The target is a DUF2750 domain-containing protein from Flavobacteriaceae.

Target sequence: MKVFYTNYATDKGIDSENAIEIDTQSVVDIFLDLVDSEDSFLGLVDENNNVIQFSNEENQWLLDIPNPPNFKNMQAYLKDTECLNLIVEILNKNKIKTNMKLYEVNIMEETLSEVLERKG

Starting nanobody, numbered sequentially along the chain: QVQLQESGGGLVQAGGSLRLSCAASGNTSSLYLMGWYRQAPGKEREFVAAIDRYGTAYYADSVKGRFTISRDNAKNTVYLQMNSLKPEDTAVYYCASFSEDYWGQGTQVTVSS

In silico complex, binder last:
């Protein structure tokens, strides 16, 4: 499983085009540094180029599964611990899979928070 | 608030190239998907290209293979490299942050035959 990330606090990163395989502990160390780094992100890429990505949005993480060229992504909000646990699980199983409830978001027109407000 | 400022438009002959820039200022940390619409005289605005904060790019079929969108988050800037330009590409190009509904004032691109 390949990893990309950007840490805006340290200006360190691995571009998504240049995602690399690294060991699970190294990914955990990167993620823990991102917890204190607003707007920073980490993504995982499987052998079929499926992507799951996580961005730090101040008080929560945005889980995001893109579906290019389609604009309908699957998203959810996570706490730090939920995000870390999911990343470790995905890396250990070498498979992008989650039992979390995900929401369909048209990224051209809306945000996840707007979708959740409609659902009450 | 966010302000978007386009630059790089101009006059070019068919087959030529232009590079548009869109600089974002203000609270840019919330911007997920940025990109470009265009509008020719007497026509509705049409989607051209978009790029998300992670670098995933999206294109209208009419520009696929000719246009390339890129994003430099450190500079809060989105670029549109337009190659193999055609007279049909003549329009005002508007930078946008799509879901947040921010828009620039537009930059004119004119492609002469």
């Amino acid at each position: 499983m390949k990893v990309f990330y950007t840490n805006y606090a340290t200006d360190k990163g691995i571009d998504s085009e240049n995602a690399i395989e690294i060991d699970t502990q190294s990914v955990v160390d990167i993620f823990l540094d991102l917890v204190d780094s607003e707007d920073s992100f980490l993504g995982l890429v499987d052998e079929n180029n499926n992507v799951i990505q996580f961005s730090n949005e101040e008080n929560q993480w945005l889980l995001d599964i893109p579906n290019p060229p389609n604009f309908k992504n699957m998203q959810a909000y996570l706490k730090d611990t939920e995000c870390l646990n999911l990343i470790v699980e995905i890396l250990n199983k070498n498979k992008i899979k989650t039992n979390m409830k995900l929401y369909e978001v048209n990224i051209m027109e809306e945000t996840l928070s707007e979708v959740l407000e409609r659902k009450g | 608030q966010v302000q978007l400022q386009e630059s790089g438009g101009g006059l070019v002959q068919a087959g030529g190239s232009l590079r548009l820039s869109c600089a974002a200022s203000g609270n840019t940390s919330s911007l997920y998907l940025m990109g470009w619409y265009r509008q020719a005289p007497g026509k509705e605005r049409e989607f051209v290209a978009a790029i998300d904060r992670y670098g995933t790019a999206y294109y209208a079929d009419s520009v696929k293979g000719r246009f390339t969108i890129s994003r430099d988050n450190a500079k809060n800037t989105v670029y549109l490299q337009m190659n193999s330009l055609k007279p049909e590409d003549t329009a005002v190009y508007y930078c946008a942050s799509f879901s947040e509904d921010y828009w620039g004032q537009g930059t004119q691109v004119t492609v002469s035959s």

All structures and binding outcomes here are predictions from modelled interfaces, not measurements.

## Glu100Arg

The first variant reversed a charge in the binder's CDR3, where Glu100 had no consistent target contact. Glu100Arg was expected to be a much weaker binder than the starting design. The arginine only grazed target Thr111, and the contacts did not explain so large a loss.

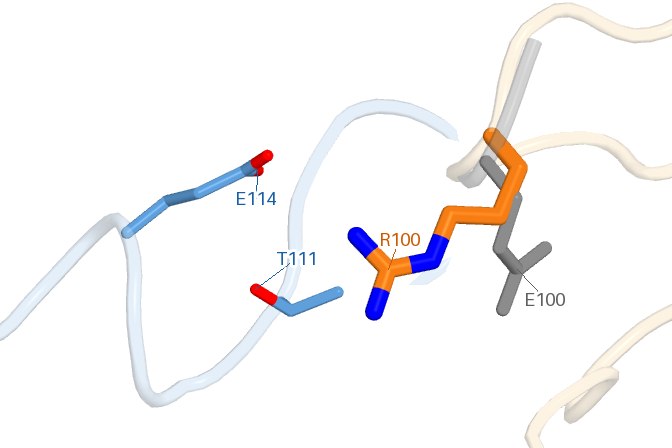
Glu100Arg beside target Thr111 and Glu114, with the old side chain gray, the new one orange and target residues blue. Each close-up shows one of several predicted models, with close polar atoms joined by dashes; the description keeps to bonds found in a majority of the models.

## Tyr54Asn

Tyr54, in the binder's CDR2, lay against target Phe4, Phe41, Gln53 and Ser55. It also hydrogen-bonded to Ser55 and, through its backbone, to target Ser16. Tyr54Asn was predicted to impair binding severely. No reliable binding arrangement emerged, perhaps because a small amide could not cover the phenylalanines.

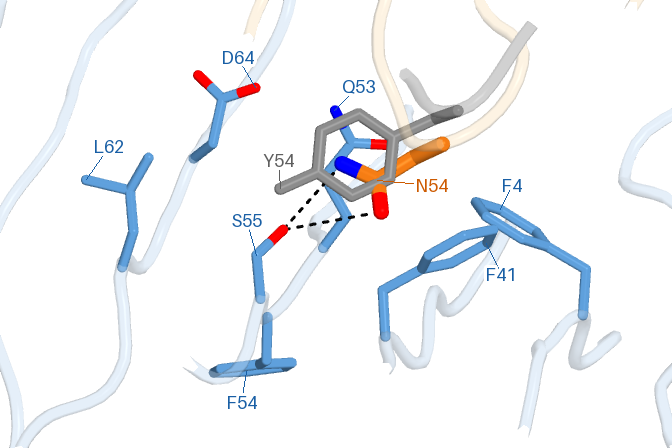
Tyr54Asn with target Phe4, Phe41, Gln53 and Ser55.

## Phe98Leu

The binder's CDR3 residue Phe98 rested on target Met108. Replacing it with leucine was computed to be highly unfavorable. Leu98 still touched Met108, but binder Phe47 no longer did, and the salt bridge from binder Arg53 to target Glu57 disappeared. Despite new contacts elsewhere, the smaller side chain may have supported this hydrophobic cluster less well.

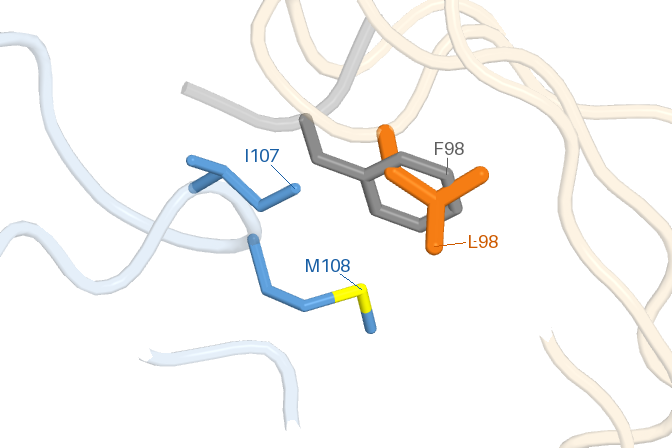
Phe98Leu with target Ile107 and Met108.

## Tyr58Arg

Tyr58 in the binder's CDR2 sat against a target loop at Pro68, Pro69 and Phe71. With Tyr58Arg, the modelled interface deteriorated sharply. Arginine hydrogen-bonded to target Asn73 and the Asn70 backbone, but let go of Pro68. Those bonds probably could not replace the fit of tyrosine against the prolines.

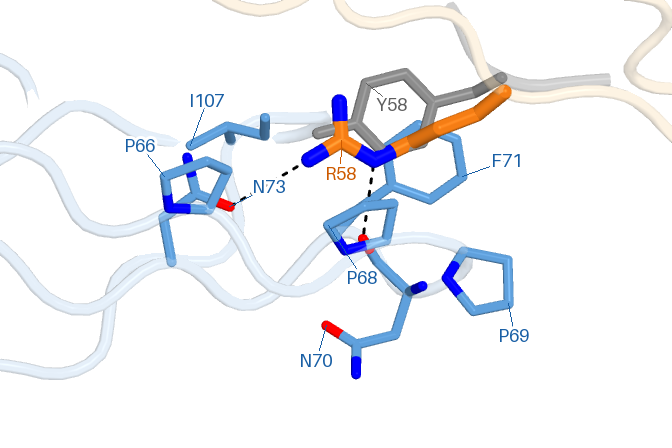
Tyr58Arg with target Pro68, Pro69, Asn70, Phe71 and Asn73.

## Tyr54Arg

This variant put arginine in place of the binder's Tyr54 ring, which contacted target Phe4 and Phe41. The mutation was expected to reduce affinity greatly, and the complex could not be modelled with confidence. A flexible, charged side chain likely suited this partly hydrophobic site poorly.

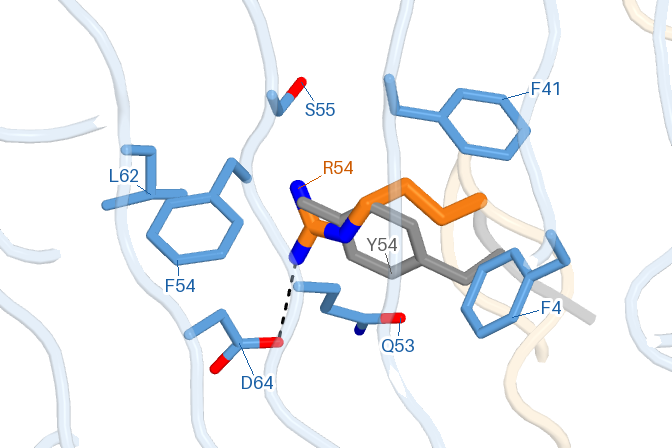
Tyr54Arg with target Phe4, Phe41, Gln53 and Ser55.

## Tyr58Phe

Tyr58Phe removed only the hydroxyl from the binder ring lying against target Pro68, Pro69 and Phe71. It was predicted to impair binding heavily and gave no dependable placement. The hydroxyl may matter, but it had no identified hydrogen bond, so the contacts left this result unexplained.

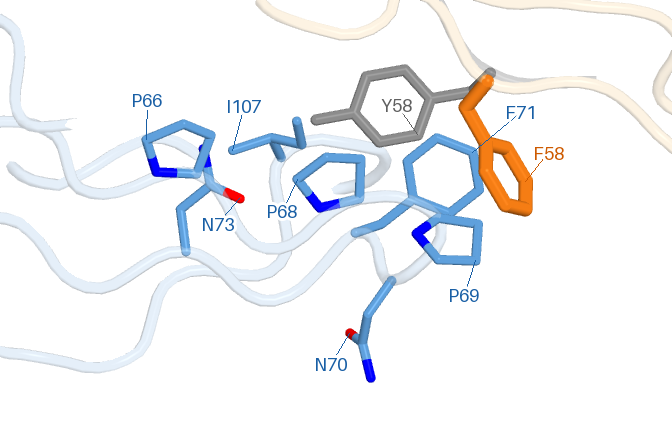
Tyr58Phe overlaid on the earlier design's pose, with target Pro68, Pro69 and Phe71.

## Asp52Asn

Asp52 in the binder's CDR2 sat close to the like-charged target Asp64, and Asp52Asn neutralized it. The change was computed to be very unfavorable. Asn52 only brushed target Gln53 and Asp64, while binder Arg53 traded its Glu57 salt bridge for a hydrogen bond to the target's Asp39 backbone. Aspartate may help organize CDR2, so an apparent repulsion is not always worth removing.

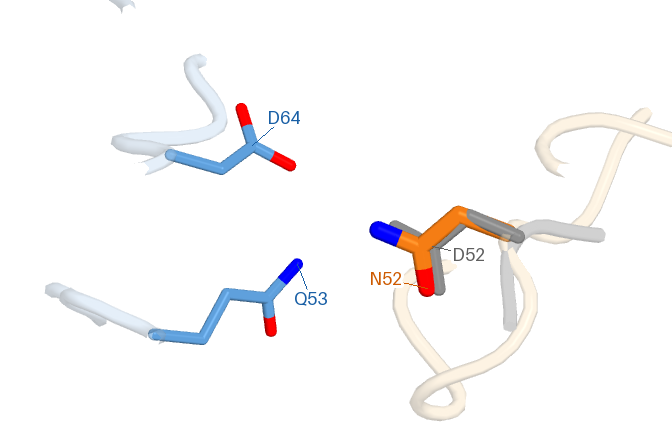
Asp52Asn with target Gln53 and Asp64.

## Tyr58Leu

Leucine next replaced binder Tyr58, the ring facing target Pro68, Pro69 and Phe71. This variant was expected to be a far weaker binder, and its position on the target was uncertain. Hydrophobic character alone seemed insufficient here.

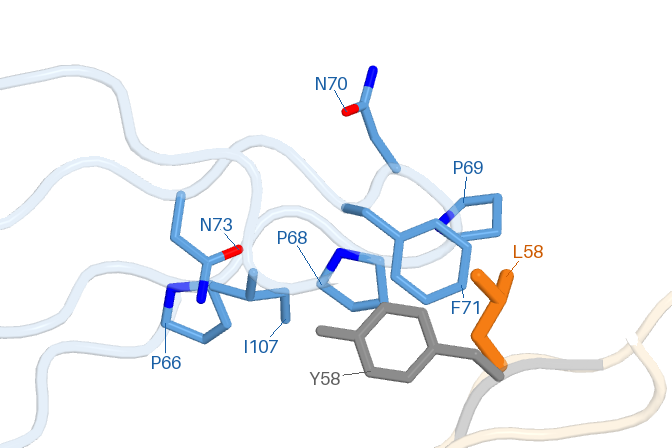
Tyr58Leu overlaid on the earlier design's pose, with target Pro68, Pro69 and Phe71.

## Tyr58Trp

Tyr58Trp enlarged the binder ring that met target Pro68, Pro69 and Phe71. The modelled interface deteriorated, though less than with the other replacements here. Tryptophan kept those contacts, reached target Pro66 and Ile107, and hydrogen-bonded to the Asn70 backbone. An aromatic ring with a polar group may suit this loop, with tyrosine's shape fitting best. More contacts did not mean a better prediction.

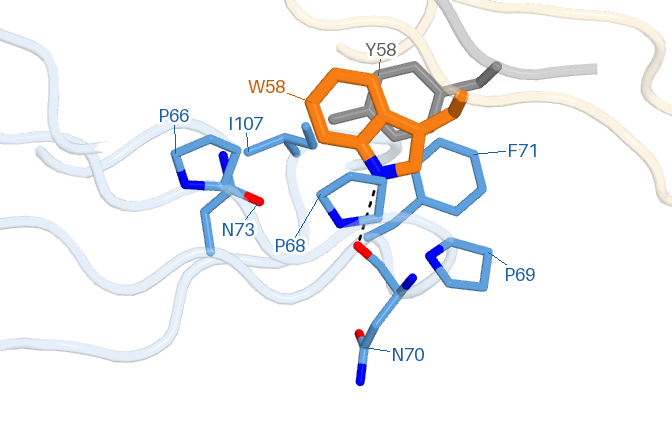
Tyr58Trp with target Pro66, Pro68, Pro69, Asn70, Phe71 and Ile107.

## Tyr54His

Histidine was tried in place of binder Tyr54, which spanned target Phe4, Phe41, Gln53 and Ser55. A large drop in affinity was predicted. His54 hydrogen-bonded to Gln53 and Ser55 but lost Phe4 and the backbone bond to target Ser16. Its ring was probably too small and polar for the site.

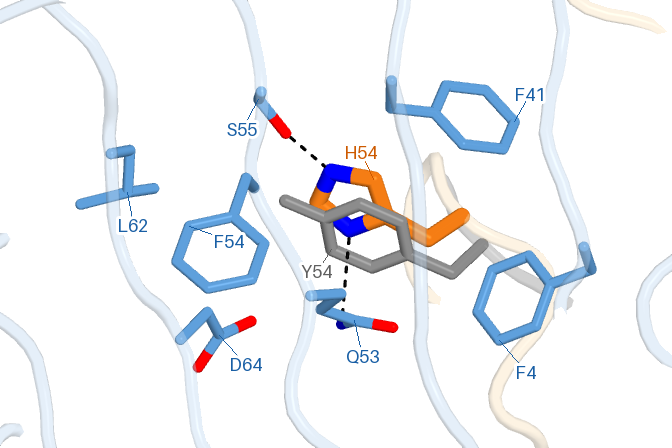
Tyr54His with target Phe4, Phe41, Gln53 and Ser55.

## Thr56Ile

Thr56 in the binder's CDR2 touched only target Pro68. Thr56Ile was predicted to improve binding and became the best design so far. Isoleucine added target Val51 and Pro66, likely filling a nonpolar patch that threonine had left partly uncovered.

Nearby, binder Asp52 gained a hydrogen bond to target Gln53, and binder Tyr58 reached target Asn70. Binder Arg53 again swapped target Glu57 for the Asp39 backbone, suggesting that the salt bridge was dispensable.

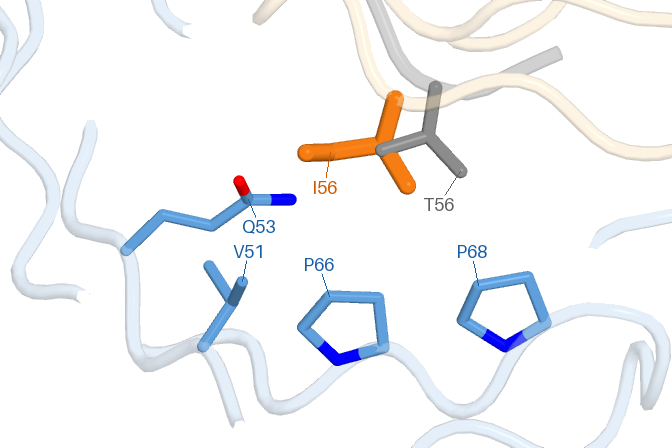
Thr56Ile with target Val51, Gln53, Pro66 and Pro68.

## Ser99Pro

In the Thr56Ile design, the binder's CDR3 residue Ser99 only skimmed the target loop from Ile107 to Thr111. Ser99Pro was expected to enhance affinity, so the design carrying both mutations became the best so far. Proline settled against target Glu109 and Glu110. Its ring may have supplied contact surface while stiffening CDR3 in a suitable shape.

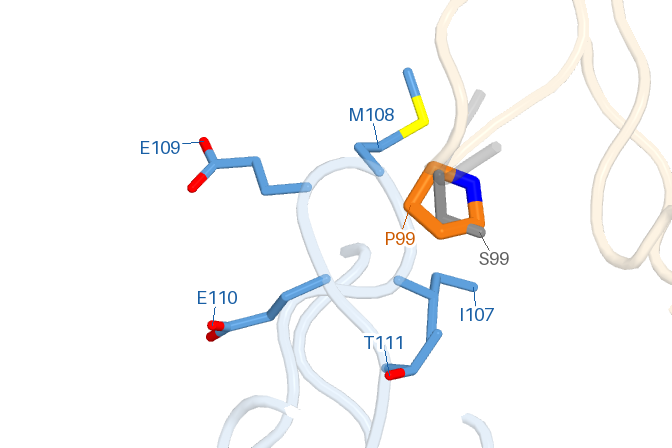
Ser99Pro with the target loop from Ile107 to Thr111.

## Ala57Val

The binder's CDR2 residue Ala57 had only slight contact with target Pro68. Ala57Val left predicted binding essentially unchanged and was not kept. Valine remained just as peripheral, and binder Tyr58 lost a contact with target Ile107. The added bulk apparently had little to rest against.

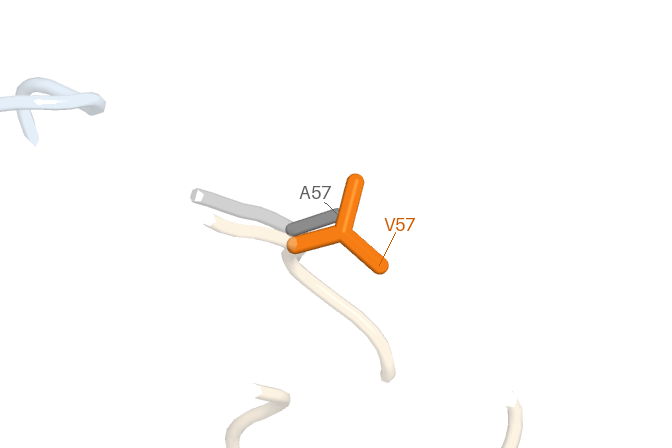
Ala57Val, with no target residue close enough to be drawn.

## Tyr32Leu

Tyr32 in the binder's CDR1 hydrogen-bonded to target Asp64 and leaned on Ile107. Tyr32Leu was computed to be about neutral and was not carried forward. Leucine lost both interactions and only grazed target Thr111, while binder Ala50 reached target Phe71. Either that compensated, or the tyrosine had contributed little.

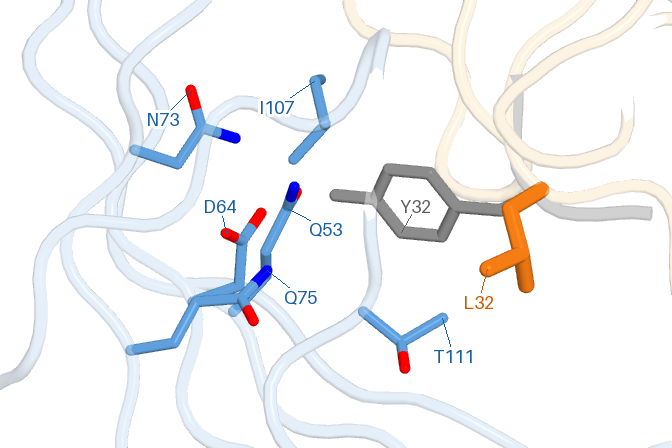
Tyr32Leu with target Asp64, Ile107 and Thr111.

## Tyr54Trp

Tyr54Trp placed a larger ring where binder Tyr54 met target Phe4, Phe41, Gln53 and Ser55. The modelled interface held roughly steady, and tyrosine stayed. Tryptophan lost Phe4 and the Ser16 bond but kept the Ser55 hydrogen bond and reached target Leu62 and Asp64, while binder Tyr32 and Arg53 lost their earlier contacts. A large aromatic surface seemed to matter more than the exact partners.

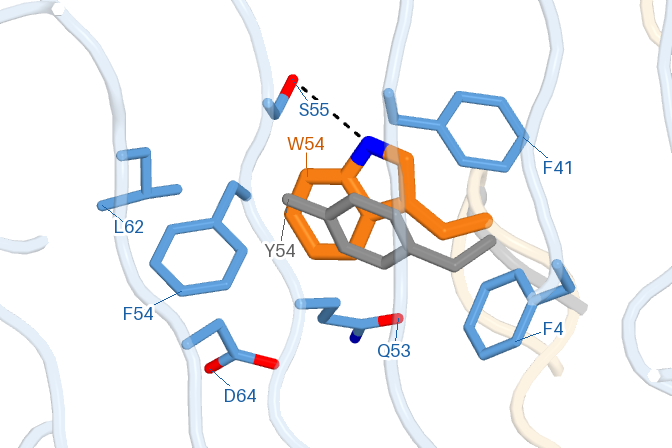
Tyr54Trp with target Phe4, Phe41, Gln53, Ser55, Leu62 and Asp64.

## Arg53Phe

In the best design so far, the binder's CDR2 residue Arg53 hydrogen-bonded to the target's Asp39 backbone. Arg53Phe was expected to bind about equally well and was not adopted. Phenylalanine lay against target Tyr8, Asp39 and Phe41, and binder Ala50 touched target Phe71. The new packing plausibly offset the lost hydrogen bond.

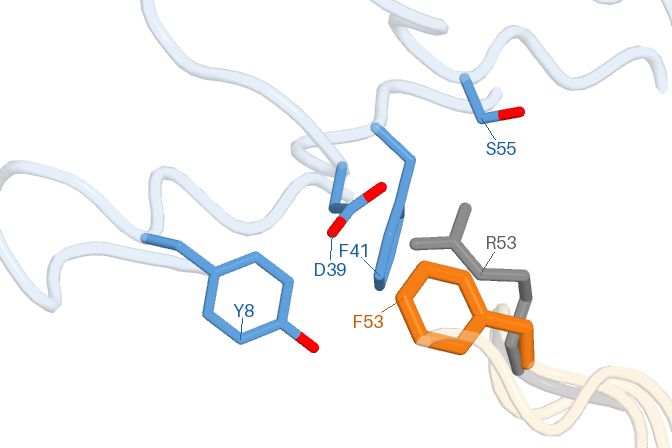
Arg53Phe with target Tyr8, Asp39 and Phe41.

## Tyr54Val

Tyr54Val put a short, branched side chain where binder Tyr54 bridged the target's phenylalanines, Gln53 and Ser55. It was computed to be strongly unfavorable. Valine kept Phe4 and Phe41 but lost Gln53, Ser55 and Ser16, and binder Arg53 lost its bond to target Asp39. Covering only the hydrophobic part of the site was apparently not enough.

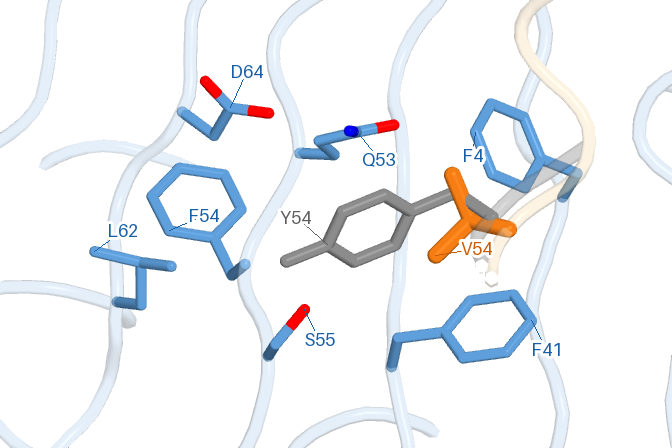
Tyr54Val with target Phe4, Phe41, Gln53 and Ser55.

## What the predictions favor

The best design overall carried Thr56Ile and Ser99Pro. It had a confidently modelled interface and was expected to be a much stronger binder than the start.

Final sequence: QVQLQESGGGLVQAGGSLRLSCAASGNTSSLYLMGWYRQAPGKEREFVAAIDRYGIAYYADSVKGRFTISRDNAKNTVYLQMNSLKPEDTAVYYCASFPEDYWGQGTQVTVSS

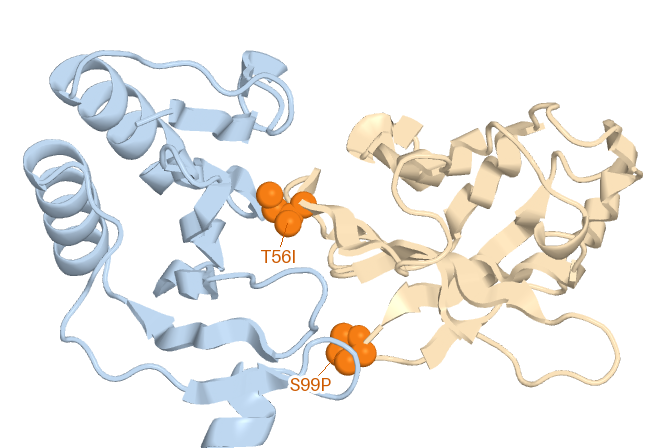
The final complex, with the target pale blue, the binder pale orange and the side chains changed from the start as orange spheres.

The predictions favor an interface centered on the binder's CDR2. Position 54 needs a large aromatic, tyrosine or tryptophan, over target Phe41, Gln53 and Ser55. Position 58 prefers tyrosine specifically against target Pro68, Pro69 and Phe71. Between them, nonpolar isoleucine at 56 suits target Val51, Pro66 and Pro68.

In CDR3, they favor phenylalanine at 98 on target Met108 and proline at 99 against target Glu109 and Glu110. Binder Leu33 and Phe47 added hydrophobic contacts but were never varied, while positions 32, 53 and 57 each tolerated the replacement tried.

The changes to avoid in the binder, by these predictions, are smaller or charged residues at 54, replacing Tyr58, shrinking Phe98 to leucine, neutralizing Asp52 with asparagine and switching Glu100 to arginine.